User: The target is a bacterial transferase. What site does the starting minibinder cover?

Target sequence: MSHSTIRSYLHLSPSIAKDVYIDVTATVIGDVRLSEDVSIWPMVVIRGDVNYVSVGARTNIQDGSVLHVTHASENTPNGFPLIIGDDVTVGHKAMLHGCTIGNRVLVGMGSILLDGAIIEDDVLIGRRKPSTTW

Starting binder: SSPEFLDFLERFKAVLKTFLALLMEMPDEFDEMAEEFLQQYVYMLRHRFPNVSPEDEARFIRELREVIAEYKAKLDAMQ

Computed backbone of the complex, before any changes:
Amino acid sequence: MSHSTIRSYLHLSPSIAKDVYIDVTATVIGDVRLSEDVSIWPMVVIRGDVNYVSVGARTNIQDGSVLHVTHASENTPNGFPLIIGDDVTVGHKAMLHGCTIGNRVLVGMGSILLDGAIIEDDVLIGRRKPSTTW
Amino acid sequence: SSPEFLDFLERFKAVLKTFLALLMEMPDEFDEMAEEFLQQYVYMLRHRFPNVSPEDEARFIRELREVIAEYKAKLDAMQ
């Protein structure tokens, strides 16, 4: 028997589509929207507590990655949600915070993408090179 | 093989091709990352079809390895 740590934050609960895999060691909290065939690998943390996280179809989030968001405020009325498109691979131990990633993207292991970064479709981000964040 | 299995196979071959095309820009890491994708997709297969036959699983692995080999050949030709 295995457990998946899928939790609400207040009234916000994850929305999990058809055929999604979530490892029992992954933590998924709050307003997290996982589309069909998404896979969430061991020790991943996705926390949609102060804004939402949206993950497109067939995207995989590899082991140890952390996905978080920035709250709305007077100076940033929408905050920074985390939006990830279809057919994306987020490599091991990536740190994604409040960015927008298009479709068919490979985010290299250990990448750090911060609030407001926009990665367009069909991009490869190497793990040893500075990403085009912000 | 069921229509659901065949659809799954074709969808994951297509997504694999997308990632392999990107990996051609990382030739030193191609083999390792391609193998990682293959292992992840086999796990997804077993999750989606917990009673998958050994024949269907072997076919899934074989066809994904054929896609990897196709892209590896393209990569090698670029050298």

Model: Its two helices lie across target loops bearing charged, polar and hydrophobic side chains. Every structure here is modelled and every outcome predicted from those models, not measured. Each candidate is compared with the template, the best design so far.

User: Binder Glu29 forms a salt bridge with target Arg127. Is E29I bad news for predicted binding?

Model: Yes, it is predicted to be bad news, so the template stays. The candidate has no reliable pose, but losing the charge pair is a plausible cause.

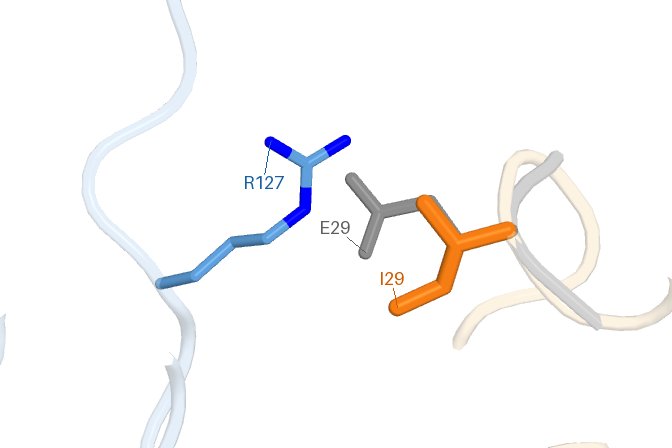
E29I near target Arg127, with the old side chain gray, the new one orange and target residues blue. The close-ups each come from a single predicted structure, whose polar contacts are dashed; the text follows the consensus of the predictions, so the two can differ.

User: Binder Arg11 pairs with target Asp37. Does R11K give better predicted affinity than the template has?

Model: No, predicted affinity is about equal, and Arg11 stays. Lysine keeps the salt bridge, suggesting that either positive side chain serves.

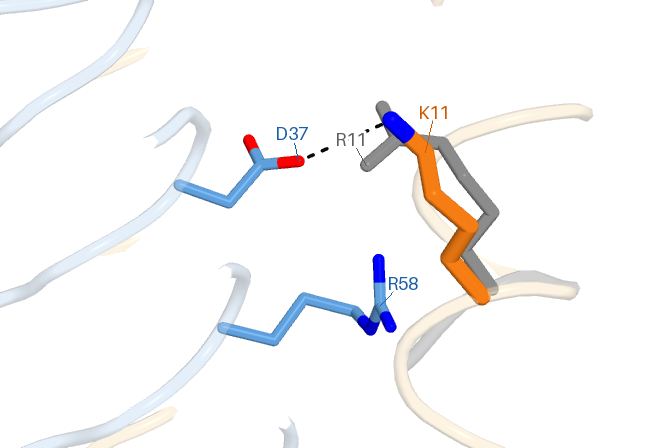
R11K beside target Asp37 and Arg58.

User: Binder Phe37 rests on target Thr89, and binder His47 on target Tyr21. True or false: F37T with H47I is predicted to bind less tightly.

Model: True, it is predicted to bind less tightly, and neither change is kept. Its placement is uncertain, so contacts cannot tell us which is responsible.

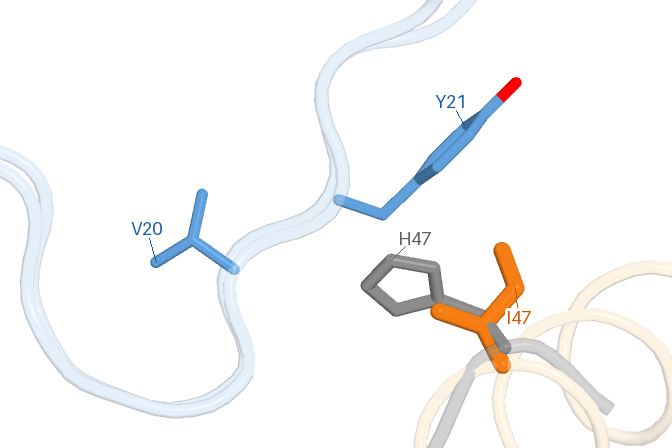
H47I beside target Val20 and Tyr21.

User: If we make F37Y alone, altering the ring against target Thr89, do we lose affinity?

Model: Yes, predicted affinity falls sharply, and the template stands. No dependable pose emerges. Tyrosine adds only a hydroxyl, which the rigid ring may hold where it cannot fit or find a partner.

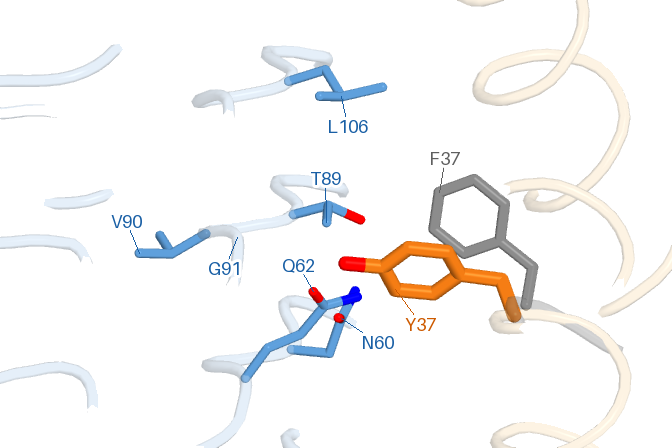
F37Y, overlaid on the template's pose, among target Asn60, Gln62, Thr89 and Leu106.

User: Binder Leu22 sits against target Val105. If L22I were made, would binding suffer?

Model: Yes, predicted binding would suffer greatly, so Leu22 stays. The model cannot place this candidate reliably. Isoleucine branches closer to the backbone, which may suit both the helix and the local packing less well.

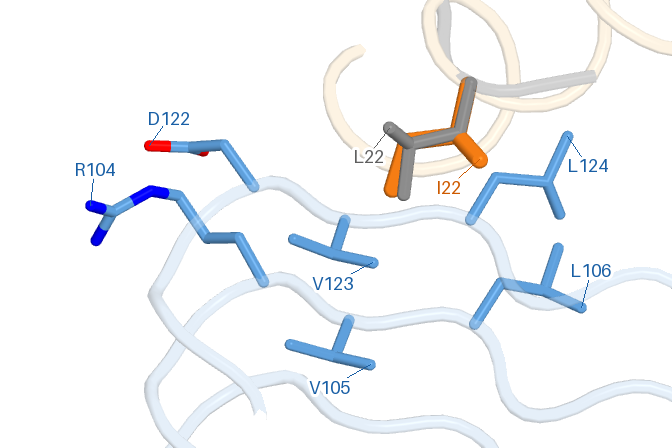
L22I, overlaid on the template's pose, near target Arg104, Val105, Leu106 and Leu124.

User: Is F37R, replacing the phenylalanine on target Thr89, bad news for binding?

Model: No, the prediction is very good news, and this becomes the template. Arg37 hydrogen-bonds to target Asn60 and Thr89. Its flexible chain probably brings donors to these polar groups in a way tyrosine cannot.

Elsewhere, binder Thr18 gains target Asp87, and binder Leu22 and Glu25 meet target Leu124. Leu22 leaves target Val105, while binder Phe19 leaves target Asp87 and Val88.

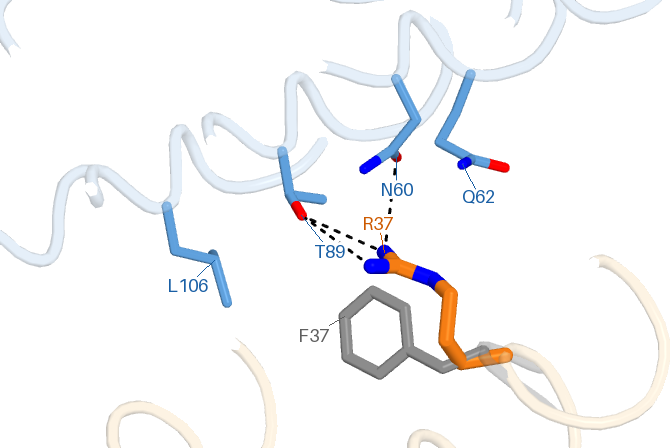
F37R among target Asn60, Gln62, Thr89 and Leu106.

User: Binder Gln40 lies against target Trp41 and hydrogen-bonds to target Gln62. Does Q40H give better affinity?

Model: No, predicted affinity is poorer, so Gln40 stays. Histidine touches both residues, and binder Met26 gains target Leu106, but the hydrogen bond disappears, which may account for the decline.

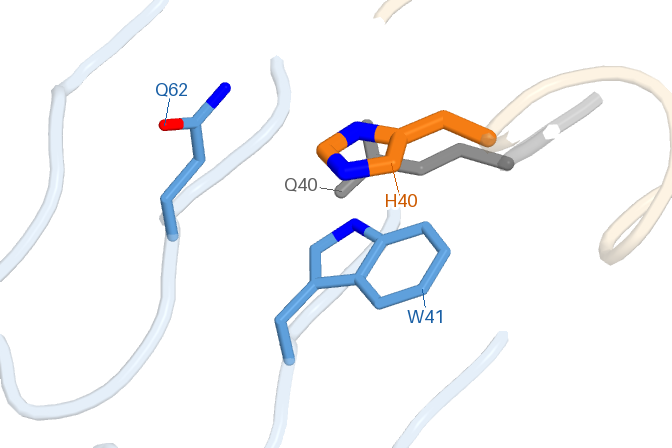
Q40H beside target Trp41 and Gln62.

User: True or false: Q40E, at that same contact with target Trp41 and Gln62, weakens predicted binding.

Model: True, it is predicted to bind less tightly and is dropped. Glutamate keeps the packing and the hydrogen bond, so contacts do not explain this. Partly burying a negative charge may be costly.

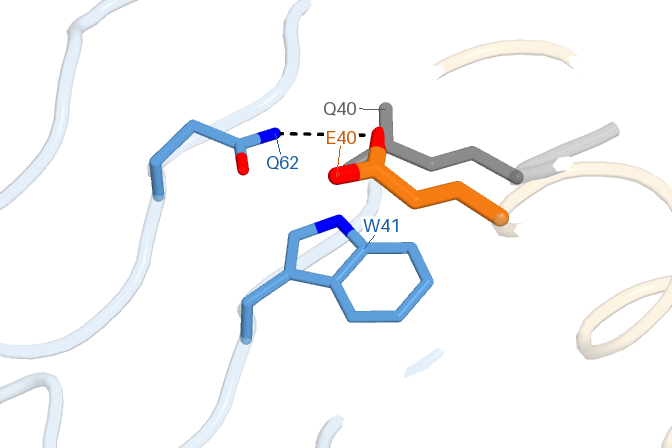
Q40E beside target Trp41 and Gln62.

User: Binder Met44 touches target Ser39 and Trp41. If we make M44R, do we lose affinity?

Model: No, predicted affinity is roughly kept, and the template stays. Arginine retains those contacts and hydrogen-bonds to the target backbone at Asp19 and Asp37, while binder Met26 and Met33 gain target Leu106. However, binder Arg37 and Gln40 lose their bonds to target Asn60 and Gln62, respectively, perhaps cancelling the gains.

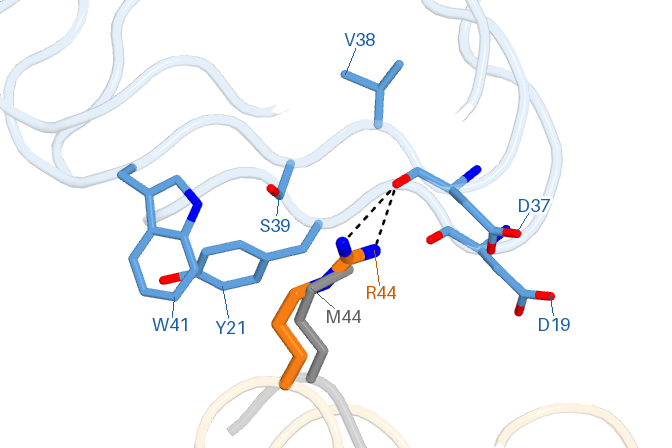
M44R near target Asp19, Asp37, Ser39 and Trp41.

User: Binder Val15 touches target Arg58, and binder Glu25 touches target Leu124. If V15M and E25R were made, would binding suffer?

Model: No, predicted binding would improve, and both enter the template. Both keep those contacts, and Arg25 adds a hydrogen bond to the backbone of target Asp122. Binder Met26 and Met33 gain target Leu106, though binder Thr18 leaves target Arg104 and binder Arg48 loses its salt bridge to target Asp19. A positive donor near an acidic residue plausibly helps, but neither change is tested alone.

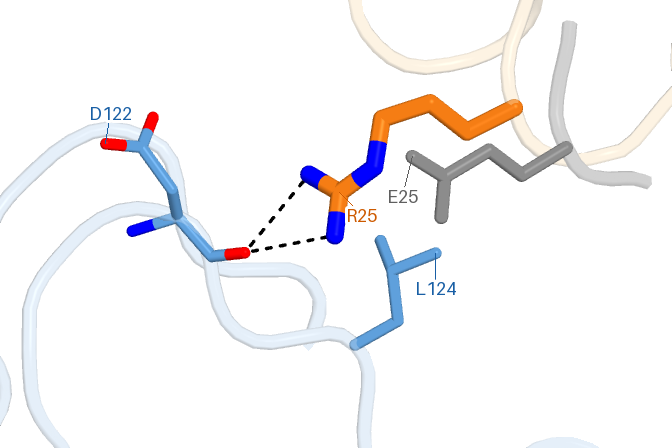
E25R beside target Asp122 and Leu124.

User: Binder His47 leans on target Tyr21. Is H47W bad news for binding?

Model: No, it is predicted to be good news, and Trp47 joins the template. It covers target Val20 as well as Tyr21, and binder Arg48 regains its salt bridge to target Asp19. The broader ring probably buries more hydrophobic surface.

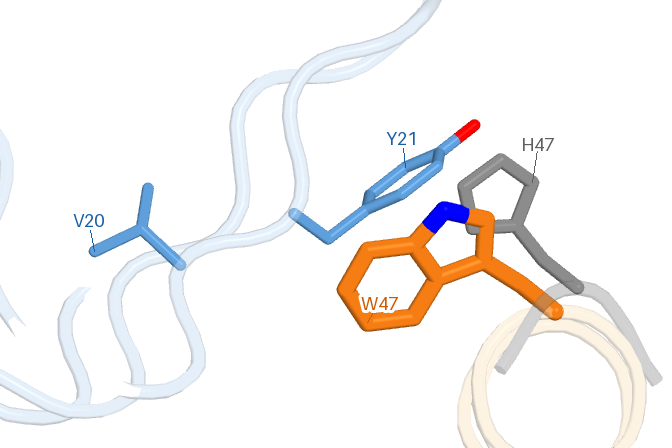
H47W beside target Val20 and Tyr21.

User: Binder Arg25 contacts target Leu124 and the Asp122 backbone, while binder Arg48 pairs with target Asp19. Does R25Y with R48N give better affinity?

Model: No, computed affinity is poorer, so both arginines stay. Tyr25 keeps only the Leu124 contact, Asn48 has no lasting partner, and binder Trp47 slips off target Val20. Losing the hydrogen bond, the salt bridge or both is the likely cost.

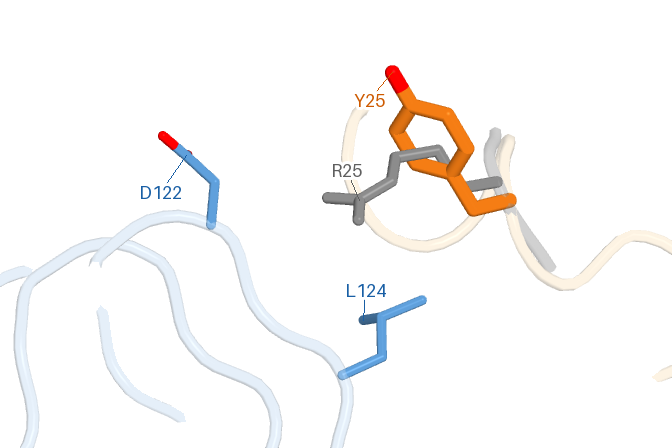
R25Y beside target Asp122 and Leu124.

User: Binder Glu36 grazes target His92, and binder Gln40 rests on target Trp41. True or false: E36K with Q40N is predicted to bind less tightly.

Model: False; predicted binding is roughly equal, and the template is unchanged. Asn40 still meets Trp41, while Lys36 sits near the similarly charged target Arg127. Any repulsion seems mild or offset.

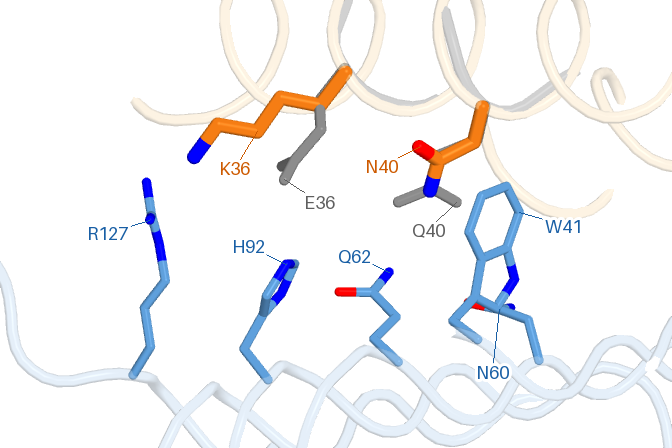
Q40N and E36K near target Trp41, Gln62, His92 and Arg127.

User: Binder Arg11 now pairs with target Asp19 and Asp37, and binder Arg25 still meets target Asp122 and Leu124. If we make R11E and R25K, do we lose affinity?

Model: Yes, predicted affinity falls steeply, and neither is kept. Lys25 preserves arginine's contacts, but Glu11 faces the aspartates with their own charge. Binder Trp47 and Arg48 lose target Val20 and Asp19, respectively, though binder Leu22 regains target Val105. Repulsion at Glu11 is the likeliest cause, although it is not isolated.

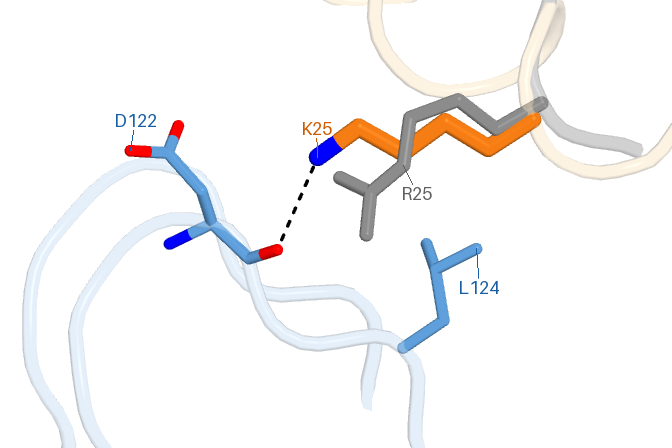
R25K beside target Asp122 and Leu124.

User: Binder Met15 touches target Arg58. Binder Tyr43 lies against target Tyr21 and Trp41, hydrogen-bonding to the former. If M15A and Y43T were made, would binding suffer?

Model: No, predicted binding would improve, making this the template. Ala15 still touches Arg58, and Thr43 keeps only Trp41. Binder Phe12, Met44 and Trp47 gain target Asp37, Tyr21 and Asp19, respectively. Smaller side chains may let their neighbours settle closer, though the two effects cannot be separated.

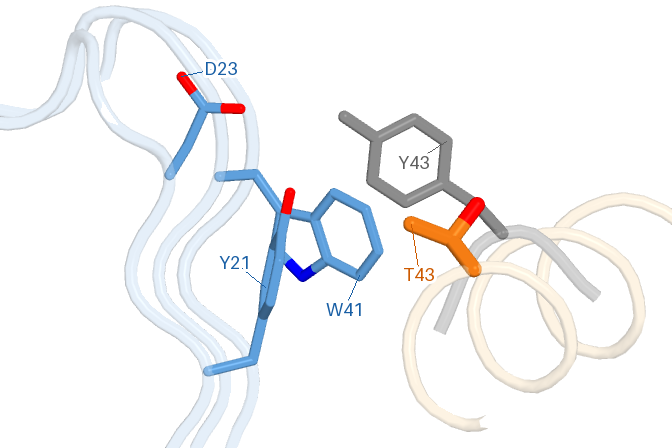
Y43T near target Tyr21, Asp23 and Trp41.

User: Binder Phe8 only brushes target Asp19, and binder Asp28 has no stable target contact. Is F8H with D28L bad news for binding?

Model: No, the prediction is neither good nor bad, so the template stays. Neither new side chain engages the target steadily, which probably explains it. Binder Phe19 and Leu22 gain target Thr89 and Arg104, respectively, and binder Glu36 hydrogen-bonds to target His92, while binder Arg37 loses its bond to Thr89.

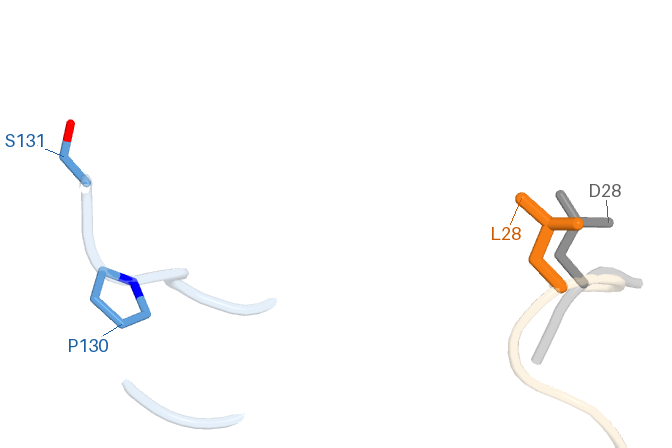
D28L near target Pro130 and Ser131.

User: Which design is best overall?

Model: The template carrying V15A, E25R, F37R, Y43T and H47W, which is predicted to bind far better than the start and has a confidently modelled interface.

Final binder: SSPEFLDFLERFKAALKTFLALLMRMPDEFDEMAEERLQQYVTMLRWRFPNVSPEDEARFIRELREVIAEYKAKLDAMQ

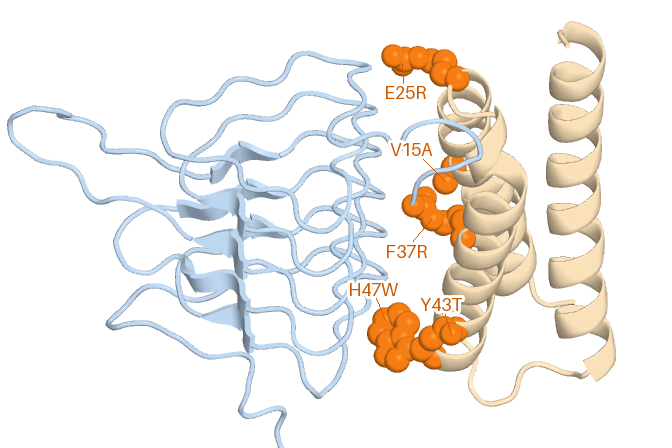
The final complex, with the target pale blue, the binder pale orange and side chains that differ from the start as orange spheres.

User: What does this target want from a binder?

Model: The predictions most clearly favor arginine at binder position 37, bonding to target Asn60 and Thr89, and also favor tryptophan at 47, covering target Val20 and Tyr21. With less certainty, because changes came in pairs, they favor positive side chains at binder positions 11 and 48 by the target's acidic Asp19 and Asp37 patch, a long donor at 25 for the target's Asp122 backbone, and small residues at 15 and 43.

They also favor keeping binder Leu22, which joins Met26 and Met33 over the target's hydrophobic Leu106 and Leu124 patch, and a neutral amide at binder position 40 against target Trp41. In the binder, they argue against isoleucine at 22 or 29, tyrosine at 37, histidine or glutamate at 40, and probably negative charge at 11.